Engineer: This site on a Pseudomonadota lysozyme mixes nonpolar side chains with charged ones, so a binder must cover greasy surface without burying charges unpaired.

The target sequence is: MGGLPTDQPITKTVAEIMLLYMVRTIYLPAVLKLCPNTDTPERLAALIDFTFNLGIGNLRASTLRRKVNIGDRDAAGIEMMKWVSGGGKVLRGLVLRRTAERQLL

The starting 72-residue minibinder is: MLERIARFIFLLSIAEVYFADSDSEDYLNRIVAGFRDGSLSFSSDDEDGEFESEEEAEAYAKFNRRLRRLAQ

Co-folded model of the target and the binder:
């Protein structure tokens, strides 16, 4: 079920199924390994979205991960909002995405 | 639970590209609330191909290209 056999656009339904597969097989396992105390669907959603968007390596190396792991949720929220740059400038789309993630973290 | 997380990621991926103004905060708040109350669900087949605007369709196209690269 991975990808379409042609160059046709992926439908919304297919895209969501592909995301589910990637979450189940890649990002959920990575988040649980790196942040083993993550215990609610909300915190998983925040960290999985962060990791999908920015990469496993960035979560692994982050101060965000360290604050999550010691249970300091206020500090984790502050660290989340630092990940808002692309190409050397702050991108509004990333600020918005981190804001939504922070609300669940 | 995982379907809801995938839907959350899908909606935020579109919003990251699509929204650049104050309406995006209300939209993001609805996504977050829908995640919390369990109302987020996958699009139905009847909803495929329907976009509210050309901007939404373009945001989806950008996300679609990214998904194809990651699925390699």

Analyst: All structures and outcomes here are computed, with no experimental confirmation. Each trial changes the incumbent, the best binder so far.

Engineer: Is Glu16Ser, in helix 1, a predicted upgrade over the starting design?

Analyst: No, it's a sideways move, and the incumbent stays. Glutamate forms a salt bridge with target Arg97 and a hydrogen bond with Asn53. Serine gives up both but still touches Gly93 and Arg97, suggesting those bonds add little net benefit.

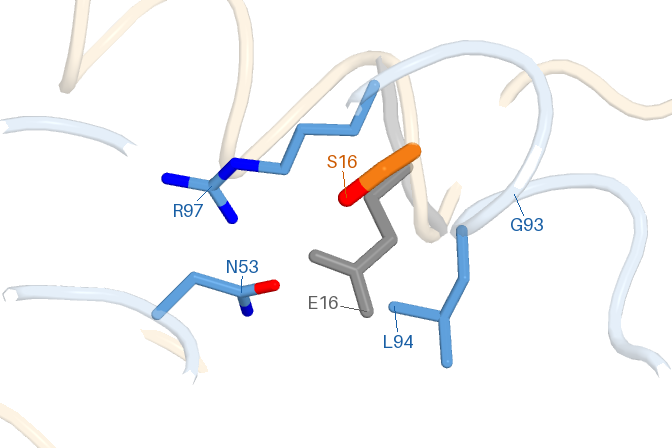
Glu16Ser is shown with target Asn53, Gly93, Leu94 and Arg97, with the old side chain gray, the new one orange and target residues blue. In every panel, a dashed line is a polar contact in that particular model; the text counts only contacts that most of the models share.

Engineer: Is predicted binding impaired by Arg7Leu with Leu12Phe, both in helix 1?

Analyst: Yes, severely. Leu7 cannot keep arginine's salt bridge to target Glu16, while Phe12 puts more bulk against target Arg97 and Ala100. Either lost charge pairing or crowding could be responsible.

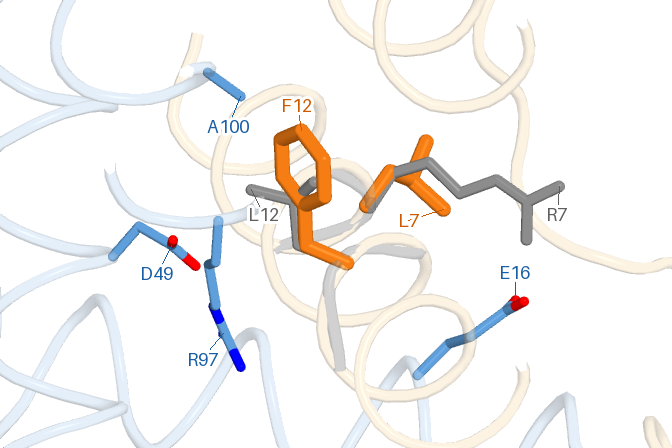
Arg7Leu and Leu12Phe are shown with target Glu16, Asp49, Arg97 and Ala100.

Engineer: How does Leu28Ile with Asn64Ser compare with the incumbent in predicted affinity?

Analyst: It outperforms the incumbent and replaces it. In helix 2, Ile28 keeps target Leu96 and also reaches Ala100. In helix 3, Ser64 trades packing against target Ile10 for a hydrogen bond to its backbone and contact with Pro9. Either change may supply the gain.

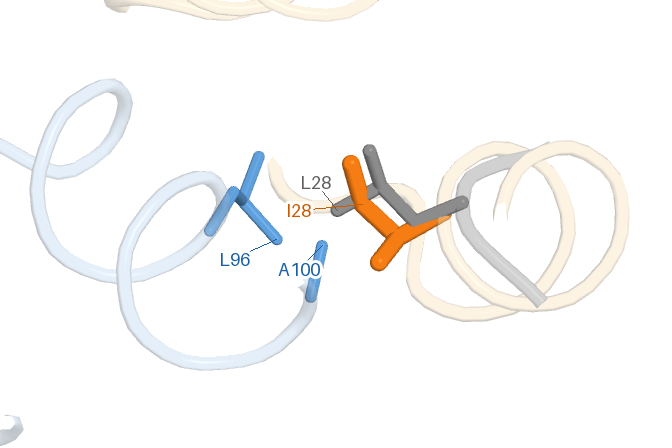
Leu28Ile is shown with target Leu96 and Ala100.

Engineer: True or false: Phe10Glu, in helix 1, costs some predicted binding.

Analyst: False; it is predicted to gain, and is carried forward. Phenylalanine touches target Lys12, Ala15, Glu16 and Leu19, whereas glutamate touches only Glu16, a like charge. The contacts don't explain this improvement.

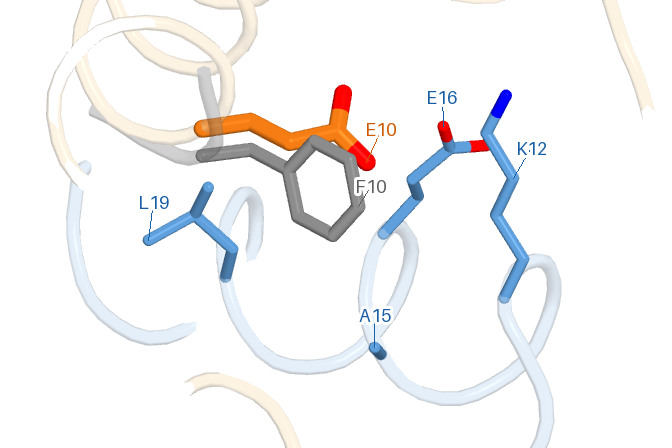
Phe10Glu is shown with target Lys12, Ala15, Glu16 and Leu19.

Engineer: Does the Leu12Ala variant lose predicted affinity?

Analyst: No, it's preserved, though the incumbent keeps leucine. Alanine still meets target Arg97 but no longer reaches Ala100, so that contact appears dispensable.

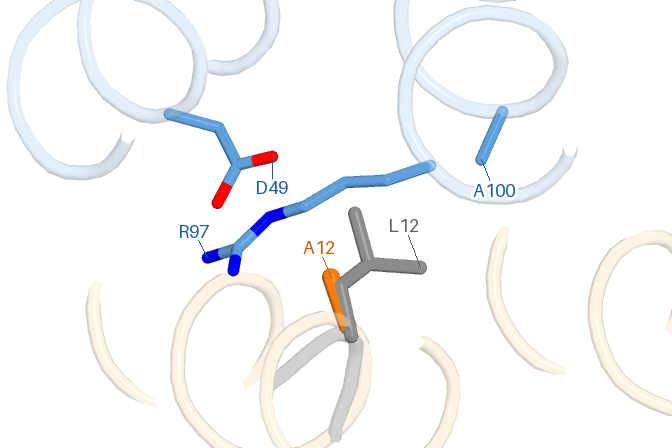
Leu12Ala is shown with target Asp49, Arg97 and Ala100.

Engineer: Is Glu16Met with Phe19Tyr a predicted upgrade?

Analyst: No, it's a sideways move, and neither is kept. Methionine lies against target Gly93, Leu94 and Arg97, perhaps replacing glutamate's polar bonds with packing. Either ring at position 19, further along helix 1, only grazes target Leu96.

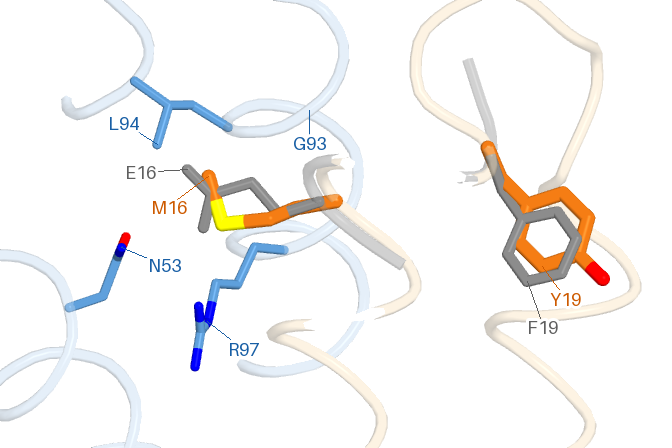
Glu16Met and Phe19Tyr are shown with target Asn53, Gly93, Leu94 and Arg97.

Engineer: Is modelled binding impaired by Glu10Leu with Phe63Ala?

Analyst: Yes, greatly. Leu10 gains nonpolar contact with target Ala15 and Leu19, but Ala63, in helix 3, loses the ring's hold on target Leu19 and Phe52. Uncovering that hydrophobic patch is a plausible cause, although the changes aren't separated.

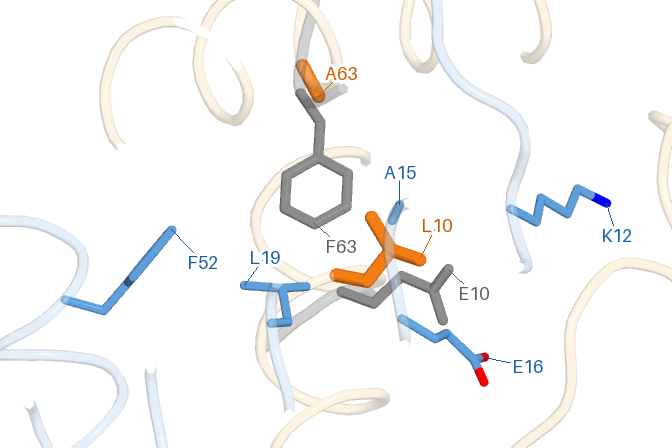
Glu10Leu and Phe63Ala are shown with target Ala15, Glu16, Leu19 and Phe52.

Engineer: How does Ile9Val with Leu12Ala compare in expected affinity?

Analyst: It falls short of the incumbent. Valine, one carbon smaller, still touches target Leu19, Asp49 and Phe52, but position 9's backbone hydrogen bond to target Arg97 disappears. Ala12 again loses target Ala100. Since Leu12Ala alone is tolerated, suspicion falls on Ile9Val or the combination.

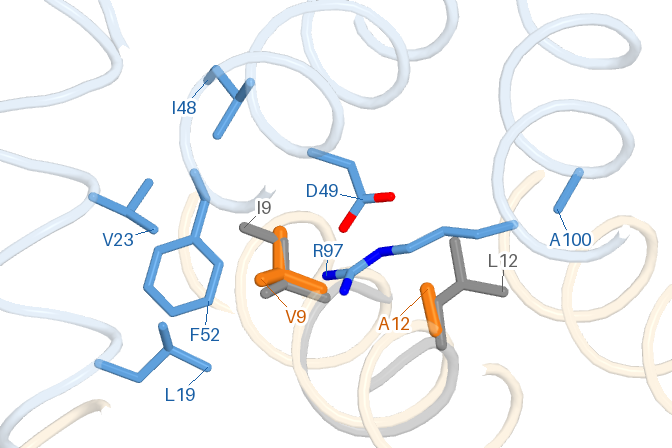
Ile9Val and Leu12Ala are shown with target Leu19, Asp49, Phe52, Arg97 and Ala100.

Engineer: True or false: Arg68Ile with Arg69Lys, in helix 3, costs some predicted binding.

Analyst: False; predicted binding improves, and both join the incumbent. Arg68's hydrogen bonds to the backbone of target Thr6 and Gln8 give way to isoleucine resting on Pro9 and Ile10. Lys69 drops the salt bridge to target Asp7, while binder Phe51 and Ala57 gain contact with target Gln8. Nonpolar packing may suit this target loop, but neither change earns sole credit.

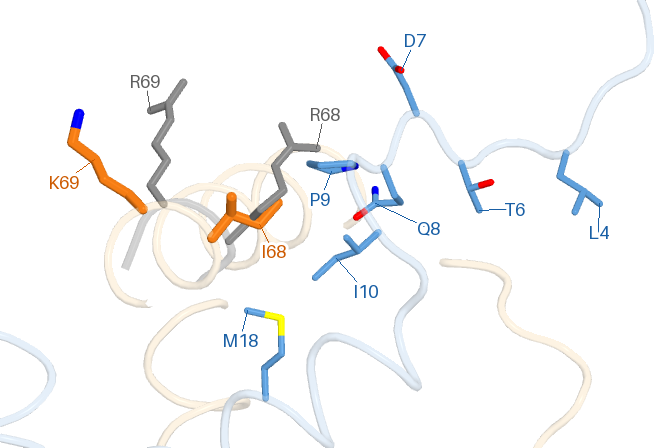
Arg68Ile and Arg69Lys are shown with target Thr6, Asp7, Gln8, Pro9 and Ile10.

Engineer: Does the variant with Phe8Leu and Tyr60Leu lose predicted affinity?

Analyst: Yes, a great deal. In helix 1, Leu8 keeps target Ala45 and Leu104 but loses Asp49. In helix 3, Leu60 keeps target Lys12 but loses Ala15. Leucine may cover too little surface to replace one or both rings.

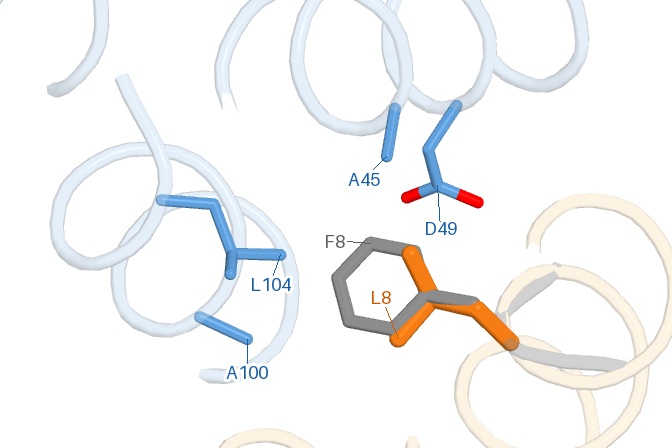
Phe8Leu is shown with target Ala45, Asp49, Ala100 and Leu104.

Engineer: Is Leu67Ala, in helix 3, a predicted upgrade?

Analyst: No, it's a large downgrade. Leucine nestles against target Ala15, Leu19 and Phe52, while alanine touches only Met22. Contacts with target Gln8 and Pro9 also go, suggesting that leucine both fills the hydrophobic patch and positions its helix.

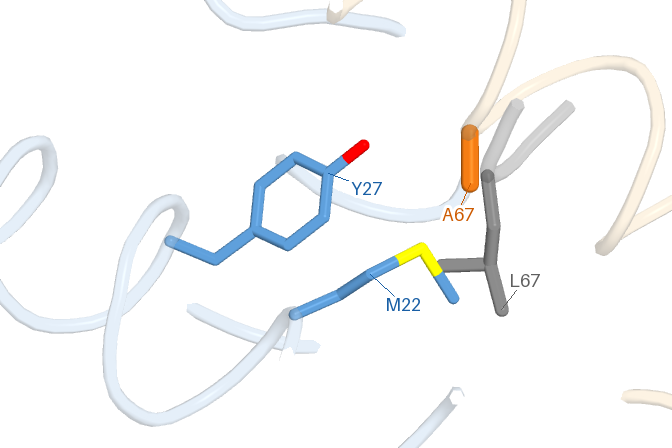
Leu67Ala is shown with target Met22 and Tyr27, with the old binder laid onto the new pose.

Engineer: Is computed binding impaired by Ile28Val with Ile68Arg?

Analyst: Yes, it's impaired. Val28 retains target Leu96 and Ala100, whereas Arg68 leaves target Pro9 and Ile10 to bond with the nearby backbone. That fits a preference for isoleucine at 68, though the smaller valine may contribute.

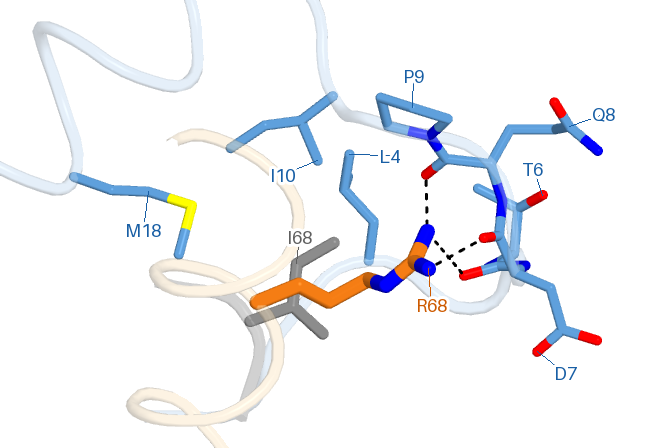
Ile68Arg is shown with target Thr6, Asp7, Gln8, Pro9 and Ile10.

Engineer: How does Leu12Thr with Glu16Gln compare in predicted affinity?

Analyst: It closely matches the incumbent, which stays. Thr12 loses target Ala100 but hydrogen-bonds to Asp49 and Arg97. Gln16 keeps the bond to target Asn53 and swaps the Arg97 salt bridge for a hydrogen bond. The new bonds may only repay the cost of shedding water.

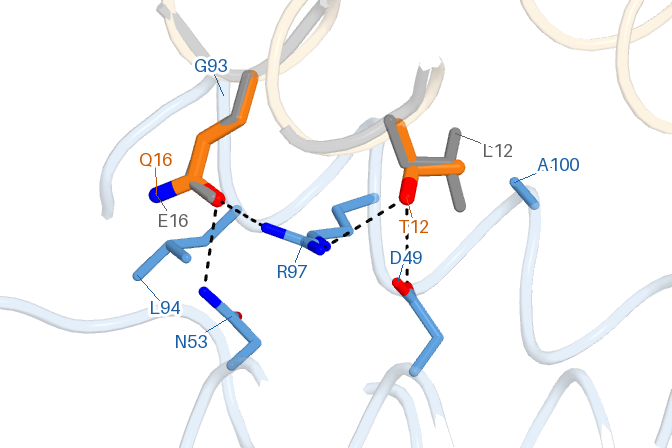
Leu12Thr and Glu16Gln are shown with target Asp49, Asn53, Arg97 and Ala100.

Engineer: True or false: Phe19Tyr with Ala71Ser costs some predicted binding.

Analyst: False; it's retained, and the incumbent stands. Tyr19 brushes target Arg92 as well as Leu96, and position 71, in helix 3, skims target Met18 and Met22 either way. Both seem too peripheral for an added hydroxyl to matter.

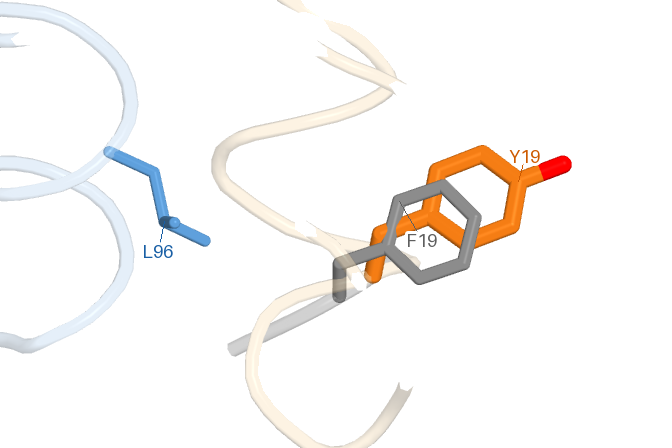
Phe19Tyr is shown with target Leu96.

Engineer: Does the variant with Glu10Pro and Arg66Glu lose predicted affinity?

Analyst: Yes, heavily, and its placement is too uncertain to assign new contacts. In the incumbent, Glu10 touches target Glu16, and Arg66, in helix 3, bonds to the backbone of target Phe52. Proline could disrupt helix 1, and the charge reversal could also hurt.

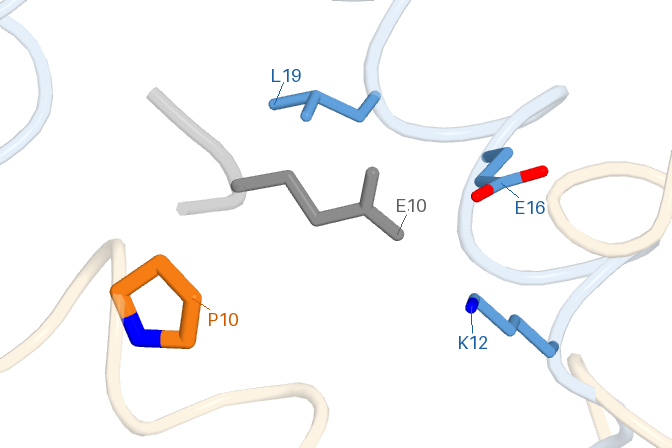
Glu10Pro is shown with target Lys12, Glu16 and Leu19, with the variant laid onto the earlier design's pose.

Engineer: Is Ser13Thr with Phe51Trp a predicted upgrade?

Analyst: No, it's a steep downgrade. Thr13, in helix 1, keeps serine's hydrogen bond to target Arg97. In a binder loop, the larger Trp51 meets target Lys12 instead of Gln8, and helix 3 loses contacts with target Gln8 and Pro9. This pair alone cannot assign the blame.

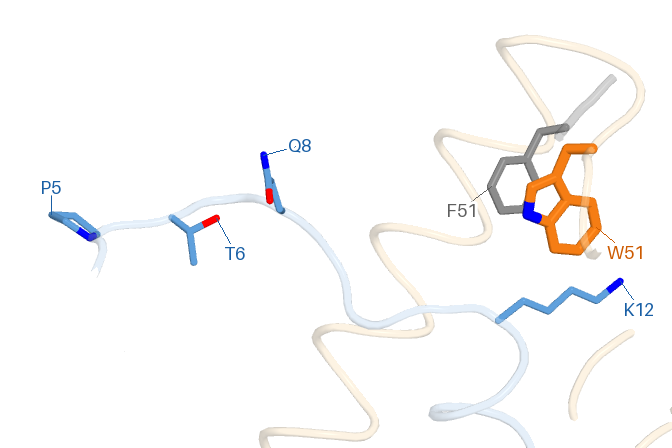
Phe51Trp is shown with target Pro5, Thr6, Gln8 and Lys12.

Engineer: Is predicted binding impaired by Ser13Thr alone?

Analyst: Yes, severely, so the loss doesn't require Phe51Trp. The bond to target Arg97 survives, yet contacts with target Gln8 and Pro9 again vanish. Threonine's extra methyl may fit poorly and shift the binder.

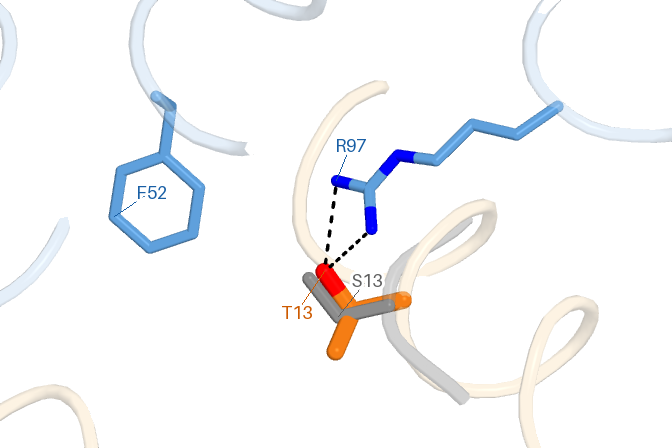
Ser13Thr is shown with target Phe52 and Arg97.

Engineer: How does Phe8Met with Leu67Trp compare in modelled affinity?

Analyst: It falls far short of the incumbent. Met8 keeps phenylalanine's partners, and Trp67 adds target Met22 to leucine's, but binder Phe51 and Ala57 lose target Gln8. Tryptophan may be too bulky, or flexible methionine a poor substitute for a ring.

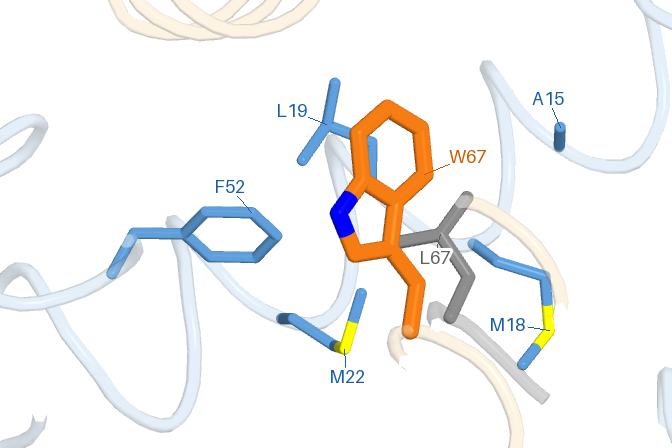
Leu67Trp is shown with target Ala15, Met18, Leu19, Met22 and Phe52.

Engineer: Which design is best overall?

Analyst: The one carrying Phe10Glu, Leu28Ile, Asn64Ser, Arg68Ile and Arg69Lys, which is predicted to bind far better than the start.

Its sequence is: MLERIARFIELLSIAEVYFADSDSEDYINRIVAGFRDGSLSFSSDDEDGEFESEEEAEAYAKFSRRLIKLAQ

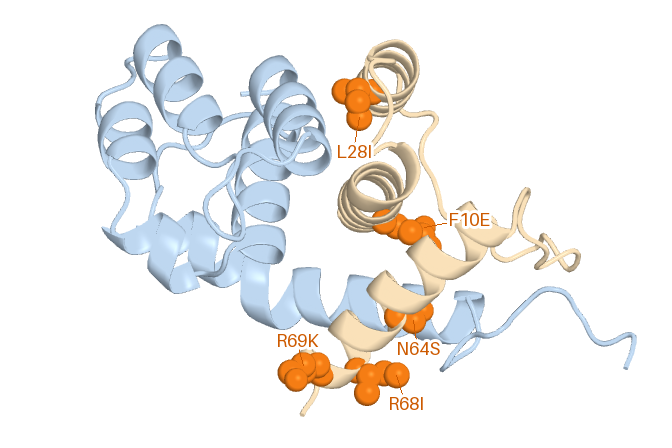
The final complex is shown with the target pale blue, the binder pale orange and side chains that differ from the start as orange spheres.

Engineer: What does this target want from a binder?

Analyst: The predictions favor closely fitted hydrophobic side chains over target Leu19 and Phe52: binder Leu67 most clearly, and probably Ile9 and Phe63. They also favor small, polar Ser13 beside target Arg97, and glutamate over phenylalanine at binder position 10, for unclear reasons. On paired evidence only, they favor binder rings at 8 and 60, Ile28 against target Leu96 and Ala100, and Ser64 and Ile68 along target Pro9 and Ile10.

Binder position 16 accepts serine, methionine or glutamine, and 12 accepts alanine or threonine. The predictions argue against alanine at 67 and threonine at 13 and, less directly, against tryptophan at 67, phenylalanine at 12 and proline in helix 1. At this site, fit appears to matter more than simply adding contacts.